# Mutating a nanobody against a TIGR01244 family protein

The target is a TIGR01244 family protein from Hoeflea phototrophica: MQVLASTGGTGVARGTLTPRRPLPKPCTQQFLPPLRPRRAASLQKTGIVMDLRPINETYSVAGQISAEDLEAIKAAGFKSIVCHRPDGEAPDQPGFDSVKQAAEALGLEVRHIPIGPMGVTADAVREMVDAIEEMPQPMLGYCRSGARSTSVYQHTAHLRG

The starting nanobody, numbered sequentially along the chain like the target: QVQLQESGGGLEQPGGSLRLSCATSGVLSPLANMGWYRQAPGKQRELVATFWGLTSPEYADFVEGRFTISRDNAKNTVYLQMNGLRPEDTAVYYCHANDLDLPLFISSQYWGQGTQVTVSS

All structures and effects described here are a model's predictions, unverified by experiment.

## The target's Met118 loop and Arg144

In the first trial, Asn33Tyr/Asn98Asp/Ser107Thr/Gln109Leu is predicted to weaken binding greatly. The original side chains all hydrogen-bond to the target's backbone: Asn33 and Asn98 at Val120, Ser107 at Ala122, and Gln109 at Met118. The variant has no reliable pose. Disturbing this polar network may be the cause, but no one mutation can be blamed.

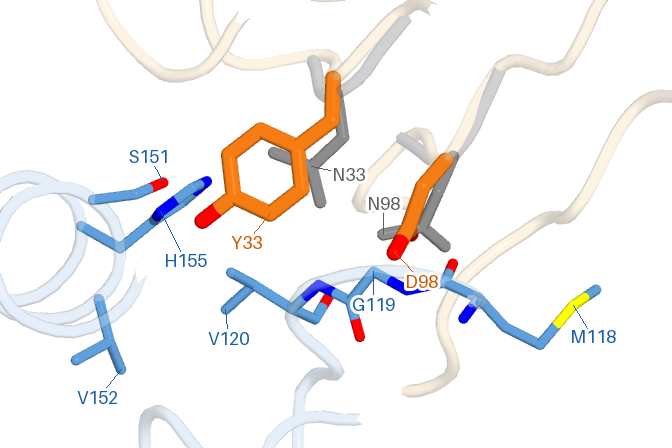
Asn33Tyr and Asn98Asp overlaid on the earlier pose near target Met118, Gly119 and Val120, with old side chains gray, new ones orange and target residues blue. Each close-up shows one of several predicted models, with close polar atoms joined by dashes; the text goes by what most predictions agree on, which may be fewer bonds.

Modeling suggests that, upon Glu58Leu/Tyr59Phe/His96Tyr/Gln109Ile, the binder loses much of its affinity. No dependable pose emerges. Leucine cannot form Glu58's salt bridge with target Arg144, and isoleucine cannot supply Gln109's hydrogen bond to target Met118. A larger ring in place of His96 might also crowd that methionine.

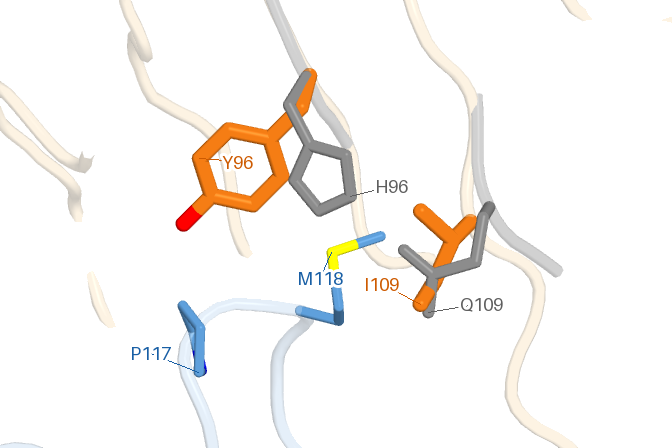
Gln109Ile and His96Tyr overlaid on the earlier pose beside target Pro117 and Met118.

The Asn98Tyr variant looks, in the model, like a far worse binder than the best design so far, still the starting nanobody. Asn98, in CDR3, rests against target Met118 and Gly119 while bonding to Val120. With tyrosine the binder cannot be placed confidently, suggesting that the ring is hard to accommodate in this version of the interface.

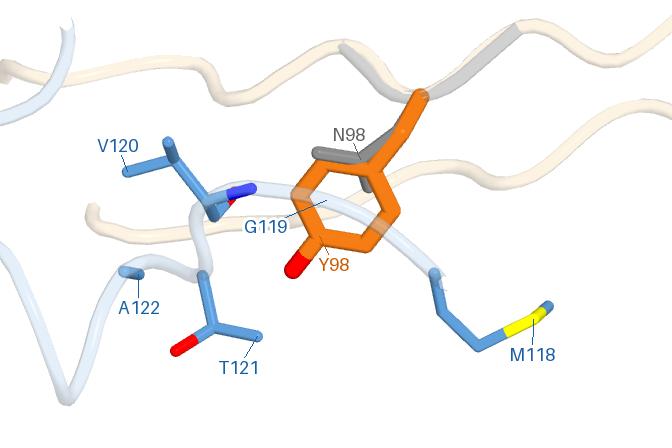
Asn98Tyr overlaid on the earlier pose along target Met118 to Ala122.

The binder with Tyr59Gln/Ile106Asn is a much weaker predicted hit than the best design so far, and its pose is uncertain. Tyr59 bonds to target Arg144 through its own backbone, and Ile106 has no lasting target contact, so the contacts do not explain the loss.

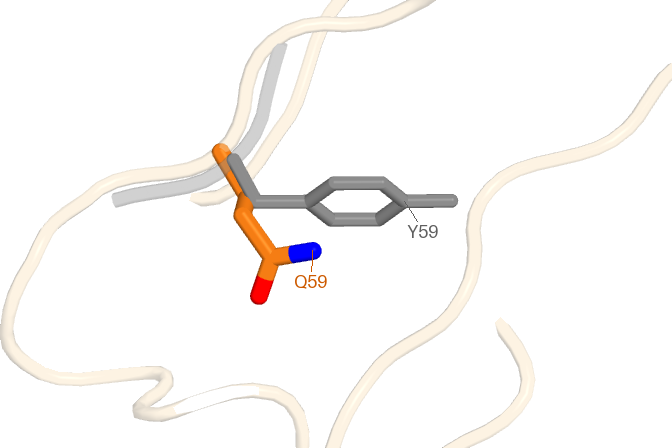
Tyr59Gln, with no target residue close enough to draw.

## CDR3 and the target's helices

The predicted effect of Leu31Pro/Asn98Gly/Leu100Ile/Phe105Asp is to reduce binding sharply. Beforehand, Leu31 lies against target Gln154 and His155, Leu100 against Val120, Thr121 and His155, and Phe105 against Ala122 and Arg126. Afterward, no convincing pose remains. Glycine removes Asn98's side chain and aspartate replaces a nonpolar ring with a charge, either of which could be costly.

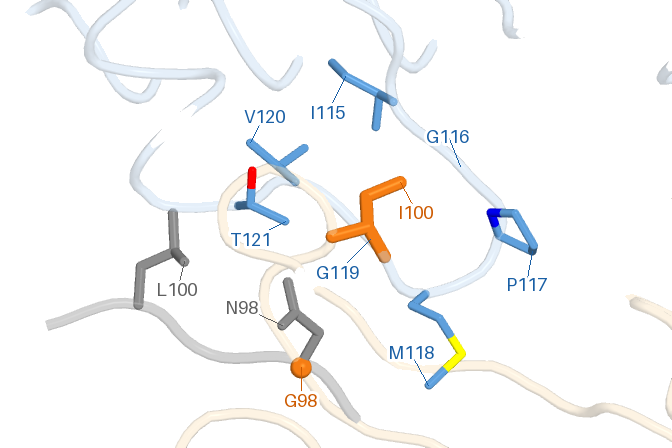
Leu100Ile and Asn98Gly overlaid on the earlier pose beside target Ile115 to Thr121.

Carrying Pro103Arg, the binder is predicted to bind better than the best design so far, and this mutation is carried forward. Neither residue touches the target consistently here. The pose shifts, bringing the binder's Leu102 against target Ala122 while Ser107 loses its hydrogen bond there. The benefit may be indirect, with the removal of proline letting CDR3 settle differently.

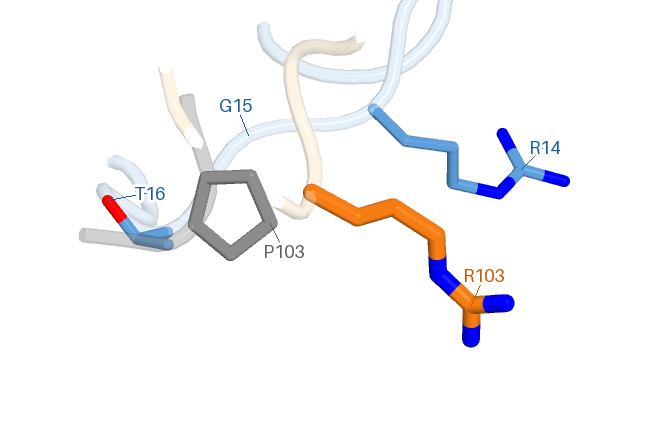
Pro103Arg with target Arg14, Gly15 and Thr16.

Added to this design, Asn98Tyr/Phe105Leu greatly weakens predicted binding. It replaces the asparagine bonded to target Val120 and the ring resting on target Arg126, and yields no trustworthy pose. Arg103 is apparently not enough to make this pair of mutations acceptable.

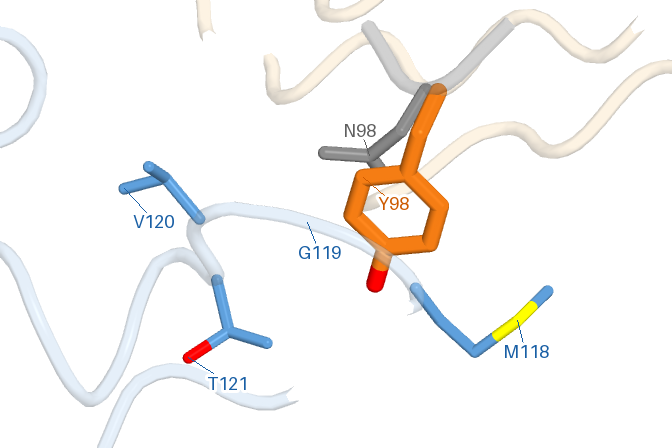
Asn98Tyr overlaid on the earlier pose beside target Met118 to Thr121.

Modeling suggests that, upon Thr55Ile/Asn98Tyr/Phe105Leu/Ser107Pro, the binder gains affinity, and all four mutations are kept. In a shifted pose, Ile55 in CDR2 adds target Ala147 to the Thr150 and Ser151 that threonine touched. Tyr98 retains the hydrogen bond to target Val120 and now packs against it too. Leu105 reaches target Ala122 and Val125 as well as Arg126, while Pro107, like the serine just before it, makes no steady contact.

Elsewhere, the binder's Trp52 gains target Ile115 and Val120, and Asn33 moves its hydrogen bond from Val120 to Met118. Tyr37 and Trp52 lose hydrogen bonds to target Pro117 and Ser151, respectively. Broader nonpolar packing plausibly outweighs these losses. Only Ile55 and Pro107 distinguish this variant from the previous trial, so one or both presumably allow Tyr98 and Leu105 to fit.

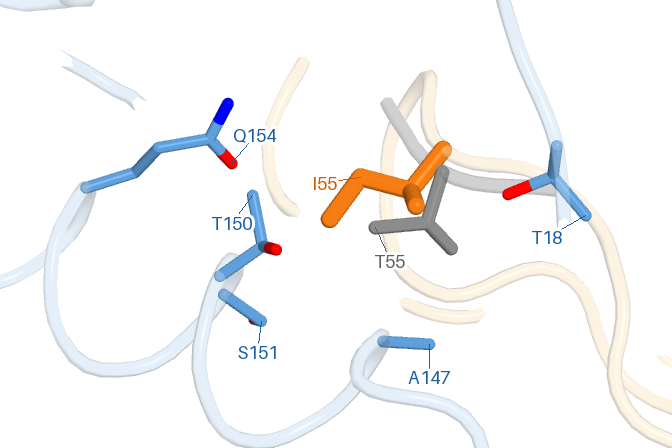
Thr55Ile near target Ala147, Thr150 and Ser151, with the old binder overlaid on the new pose.

## CDR1, CDR2 and the center of the interface

The Leu54His/Ile55Pro/Tyr59His/Leu105Thr variant looks like a far worse binder than the best design so far, with no credible modeled pose. Leu54 only grazes target Pro26, but Ile55 and Leu105 both press against target helices. Proline may distort CDR2, and threonine offers less nonpolar surface than leucine, though these effects cannot be separated.

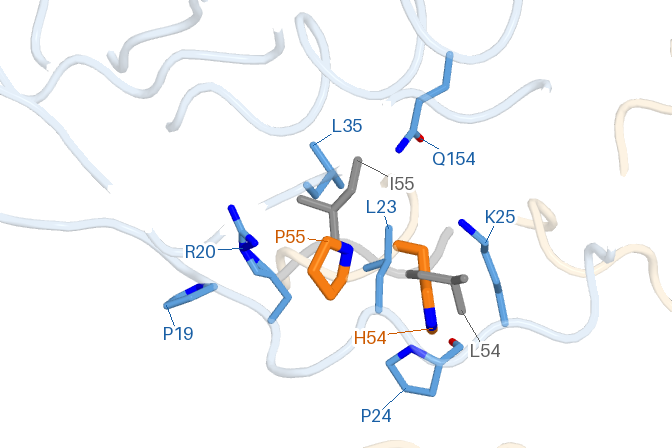
Ile55Pro and Leu54His overlaid on the earlier pose near target Pro19, Arg20, Pro24 and Gln154.

The binder with Leu31Asn/Asn33Gly is a much weaker predicted hit than the best design so far. The model finds no settled pose. These CDR1 mutations put a polar group where leucine covered target Gln154 and His155 and remove the side chain bonded to target Met118, so they may loosen both attachments at once.

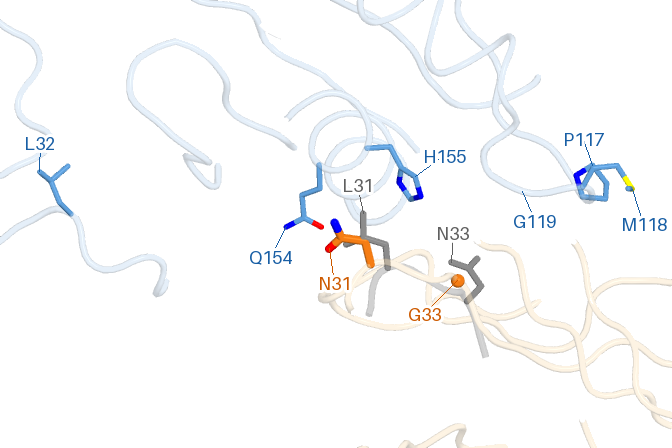
Leu31Asn and Asn33Gly with target Met118, Gly119, Gln154 and His155.

What Tyr98Arg does to predicted binding is reduce it. Arginine preserves the hydrogen bond to target Val120 and the contact with Gly119, but not tyrosine's packing against Met118 and Val120. As the pose shifts, the binder's Asn33 and Gln109 lose their hold on target Met118, although Tyr37 gains contact with it. In this setting, a neutral ring seems to suit the largely nonpolar loop better than a flexible, charged chain.

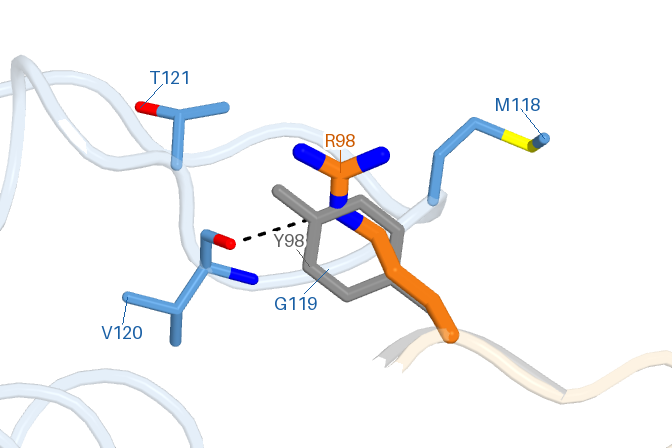
Tyr98Arg beside target Met118 to Thr121, with the old binder overlaid on the new pose.

## The edges near target Arg144 and His158

Carrying Tyr59Pro, the binder is expected to bind about as well as the best design so far, and the mutation is not kept. The backbone hydrogen bond to target Arg144 survives, presumably through the carbonyl, since proline has no backbone NH. The pose shifts, and gains and losses appear to balance. The binder's Leu47, Ser56 and Glu58 pick up target Pro117, Ala147 and Arg144, respectively, while Trp52 loses Ile115 and Ile55 loses Ala147 and Thr150.

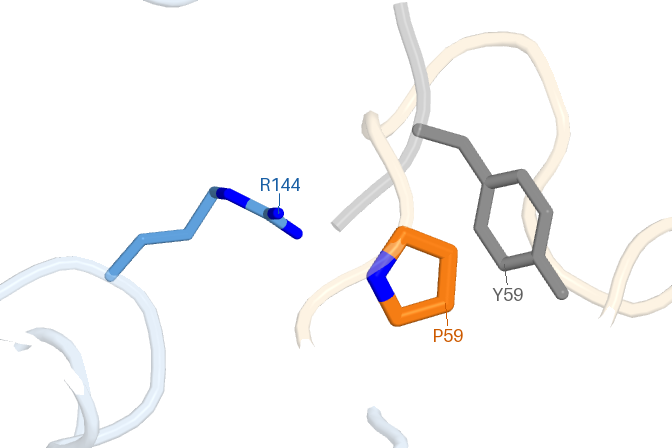
Tyr59Pro beside target Arg144.

Tyr59Gln/Leu102Trp weakens binding in the model. Gln59 also preserves the backbone bond to target Arg144. Leu102 touches both His155 and His158 of the target, whereas tryptophan, in a shifted pose, touches only His158. The large ring may fit poorly there, but glutamine could share the blame, having also appeared in an earlier weakened variant.

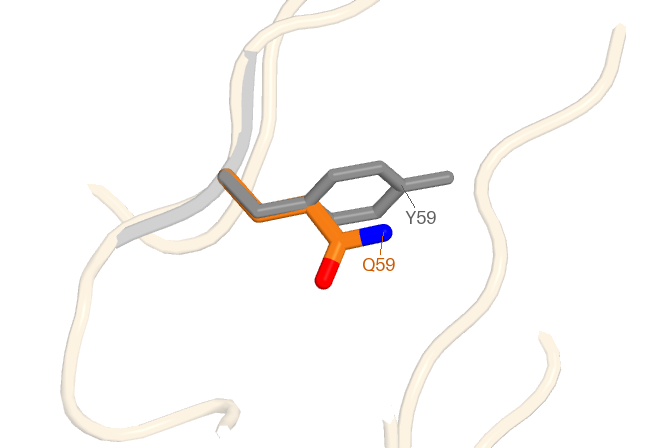
Tyr59Gln, with the old binder overlaid on the new pose and no target residue close enough to draw.

Modeling suggests that, upon Ser56Asn/Leu105Gln, the binder loses a great deal of affinity. Its placement becomes unreliable. Ser56 only brushes target Ala147, whereas Leu105 covers target Ala122, Val125 and Arg126. A polar amide on that patch is the likelier problem, although Asn56 is not tested alone.

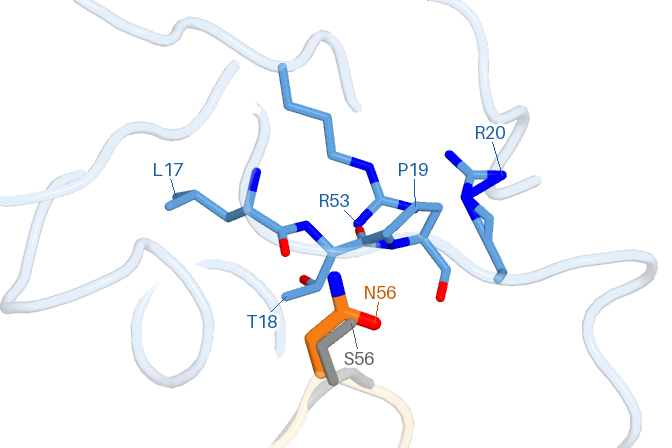
Ser56Asn overlaid on the earlier pose near target Leu17 to Arg20 and Arg53.

The Leu54Glu/Leu102Ile variant looks like a better binder than the best design so far in the model, and both mutations are kept. Glu54 gives up leucine's faint contact with target Pro26, while Ile102 still rests on target His155 and His158. The pose shifts, but these contacts do not explain the gain or show which mutation provides it.

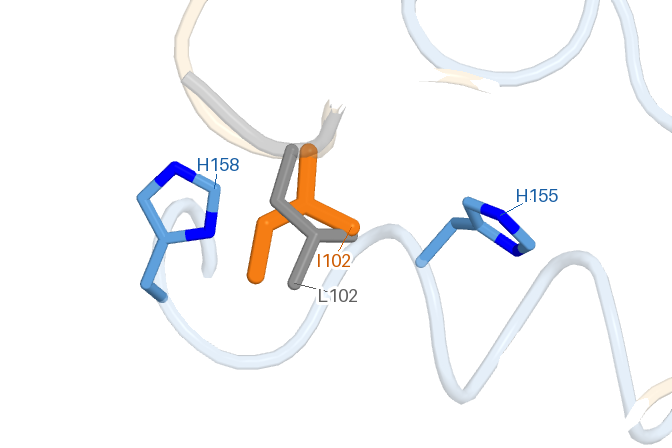
Leu102Ile beside target His155 and His158, with the old binder overlaid on the new pose.

## What the target wants from a binder

The best design overall carries Leu54Glu/Thr55Ile/Asn98Tyr/Leu102Ile/Pro103Arg/Phe105Leu/Ser107Pro. It has a confidently modeled interface and is predicted to bind far better than the starting nanobody.

Its sequence: QVQLQESGGGLEQPGGSLRLSCATSGVLSPLANMGWYRQAPGKQRELVATFWGEISPEYADFVEGRFTISRDNAKNTVYLQMNGLRPEDTAVYYCHAYDLDIRLLIPSQYWGQGTQVTVSS

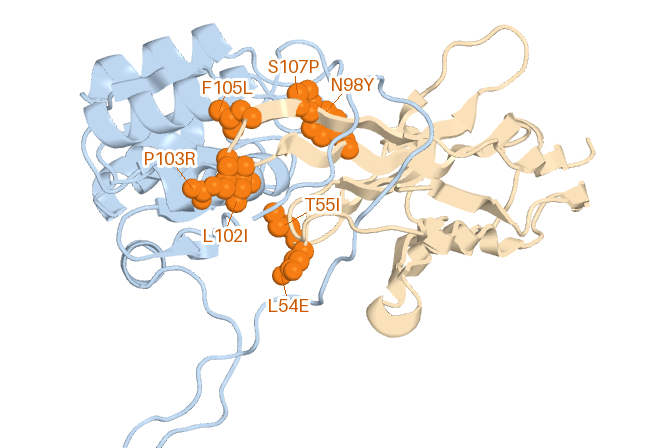
The final complex, with the target pale blue, the binder pale orange and side chains that differ from the start as orange spheres.

The predictions favor aromatic cover for the target's loop from Ile115 to Val120. The binder's Trp52 spans this loop and the neighboring helix, His96 and Gln109 lie against target Met118, and Tyr98 both packs and hydrogen-bonds at target Val120. Tyrosine is favored over arginine there, but it succeeds only in designs that also carry Ile55 and Pro107.

On the target's helices, they favor medium-sized nonpolar side chains: Leu31 on Gln154 and His155, Ile55 on Ala147, Thr150 and Ser151, Leu100 and Ile102 around His155, and Leu105 on Ala122, Val125 and Arg126. The binder's Arg103 ends up against target His158.

At the charged edge, the favored design pairs the binder's acidic Glu58 and Asp61 with target Arg148 and Arg144, respectively. Binder position 59 contributes through its backbone and tolerates proline.

The predictions argue against polar replacements for the binder's Leu31 or Leu105, tryptophan at 102, proline at 55, and losing the side chains that bond to the target's loop. These cautions come from combined mutations, so each is tentative.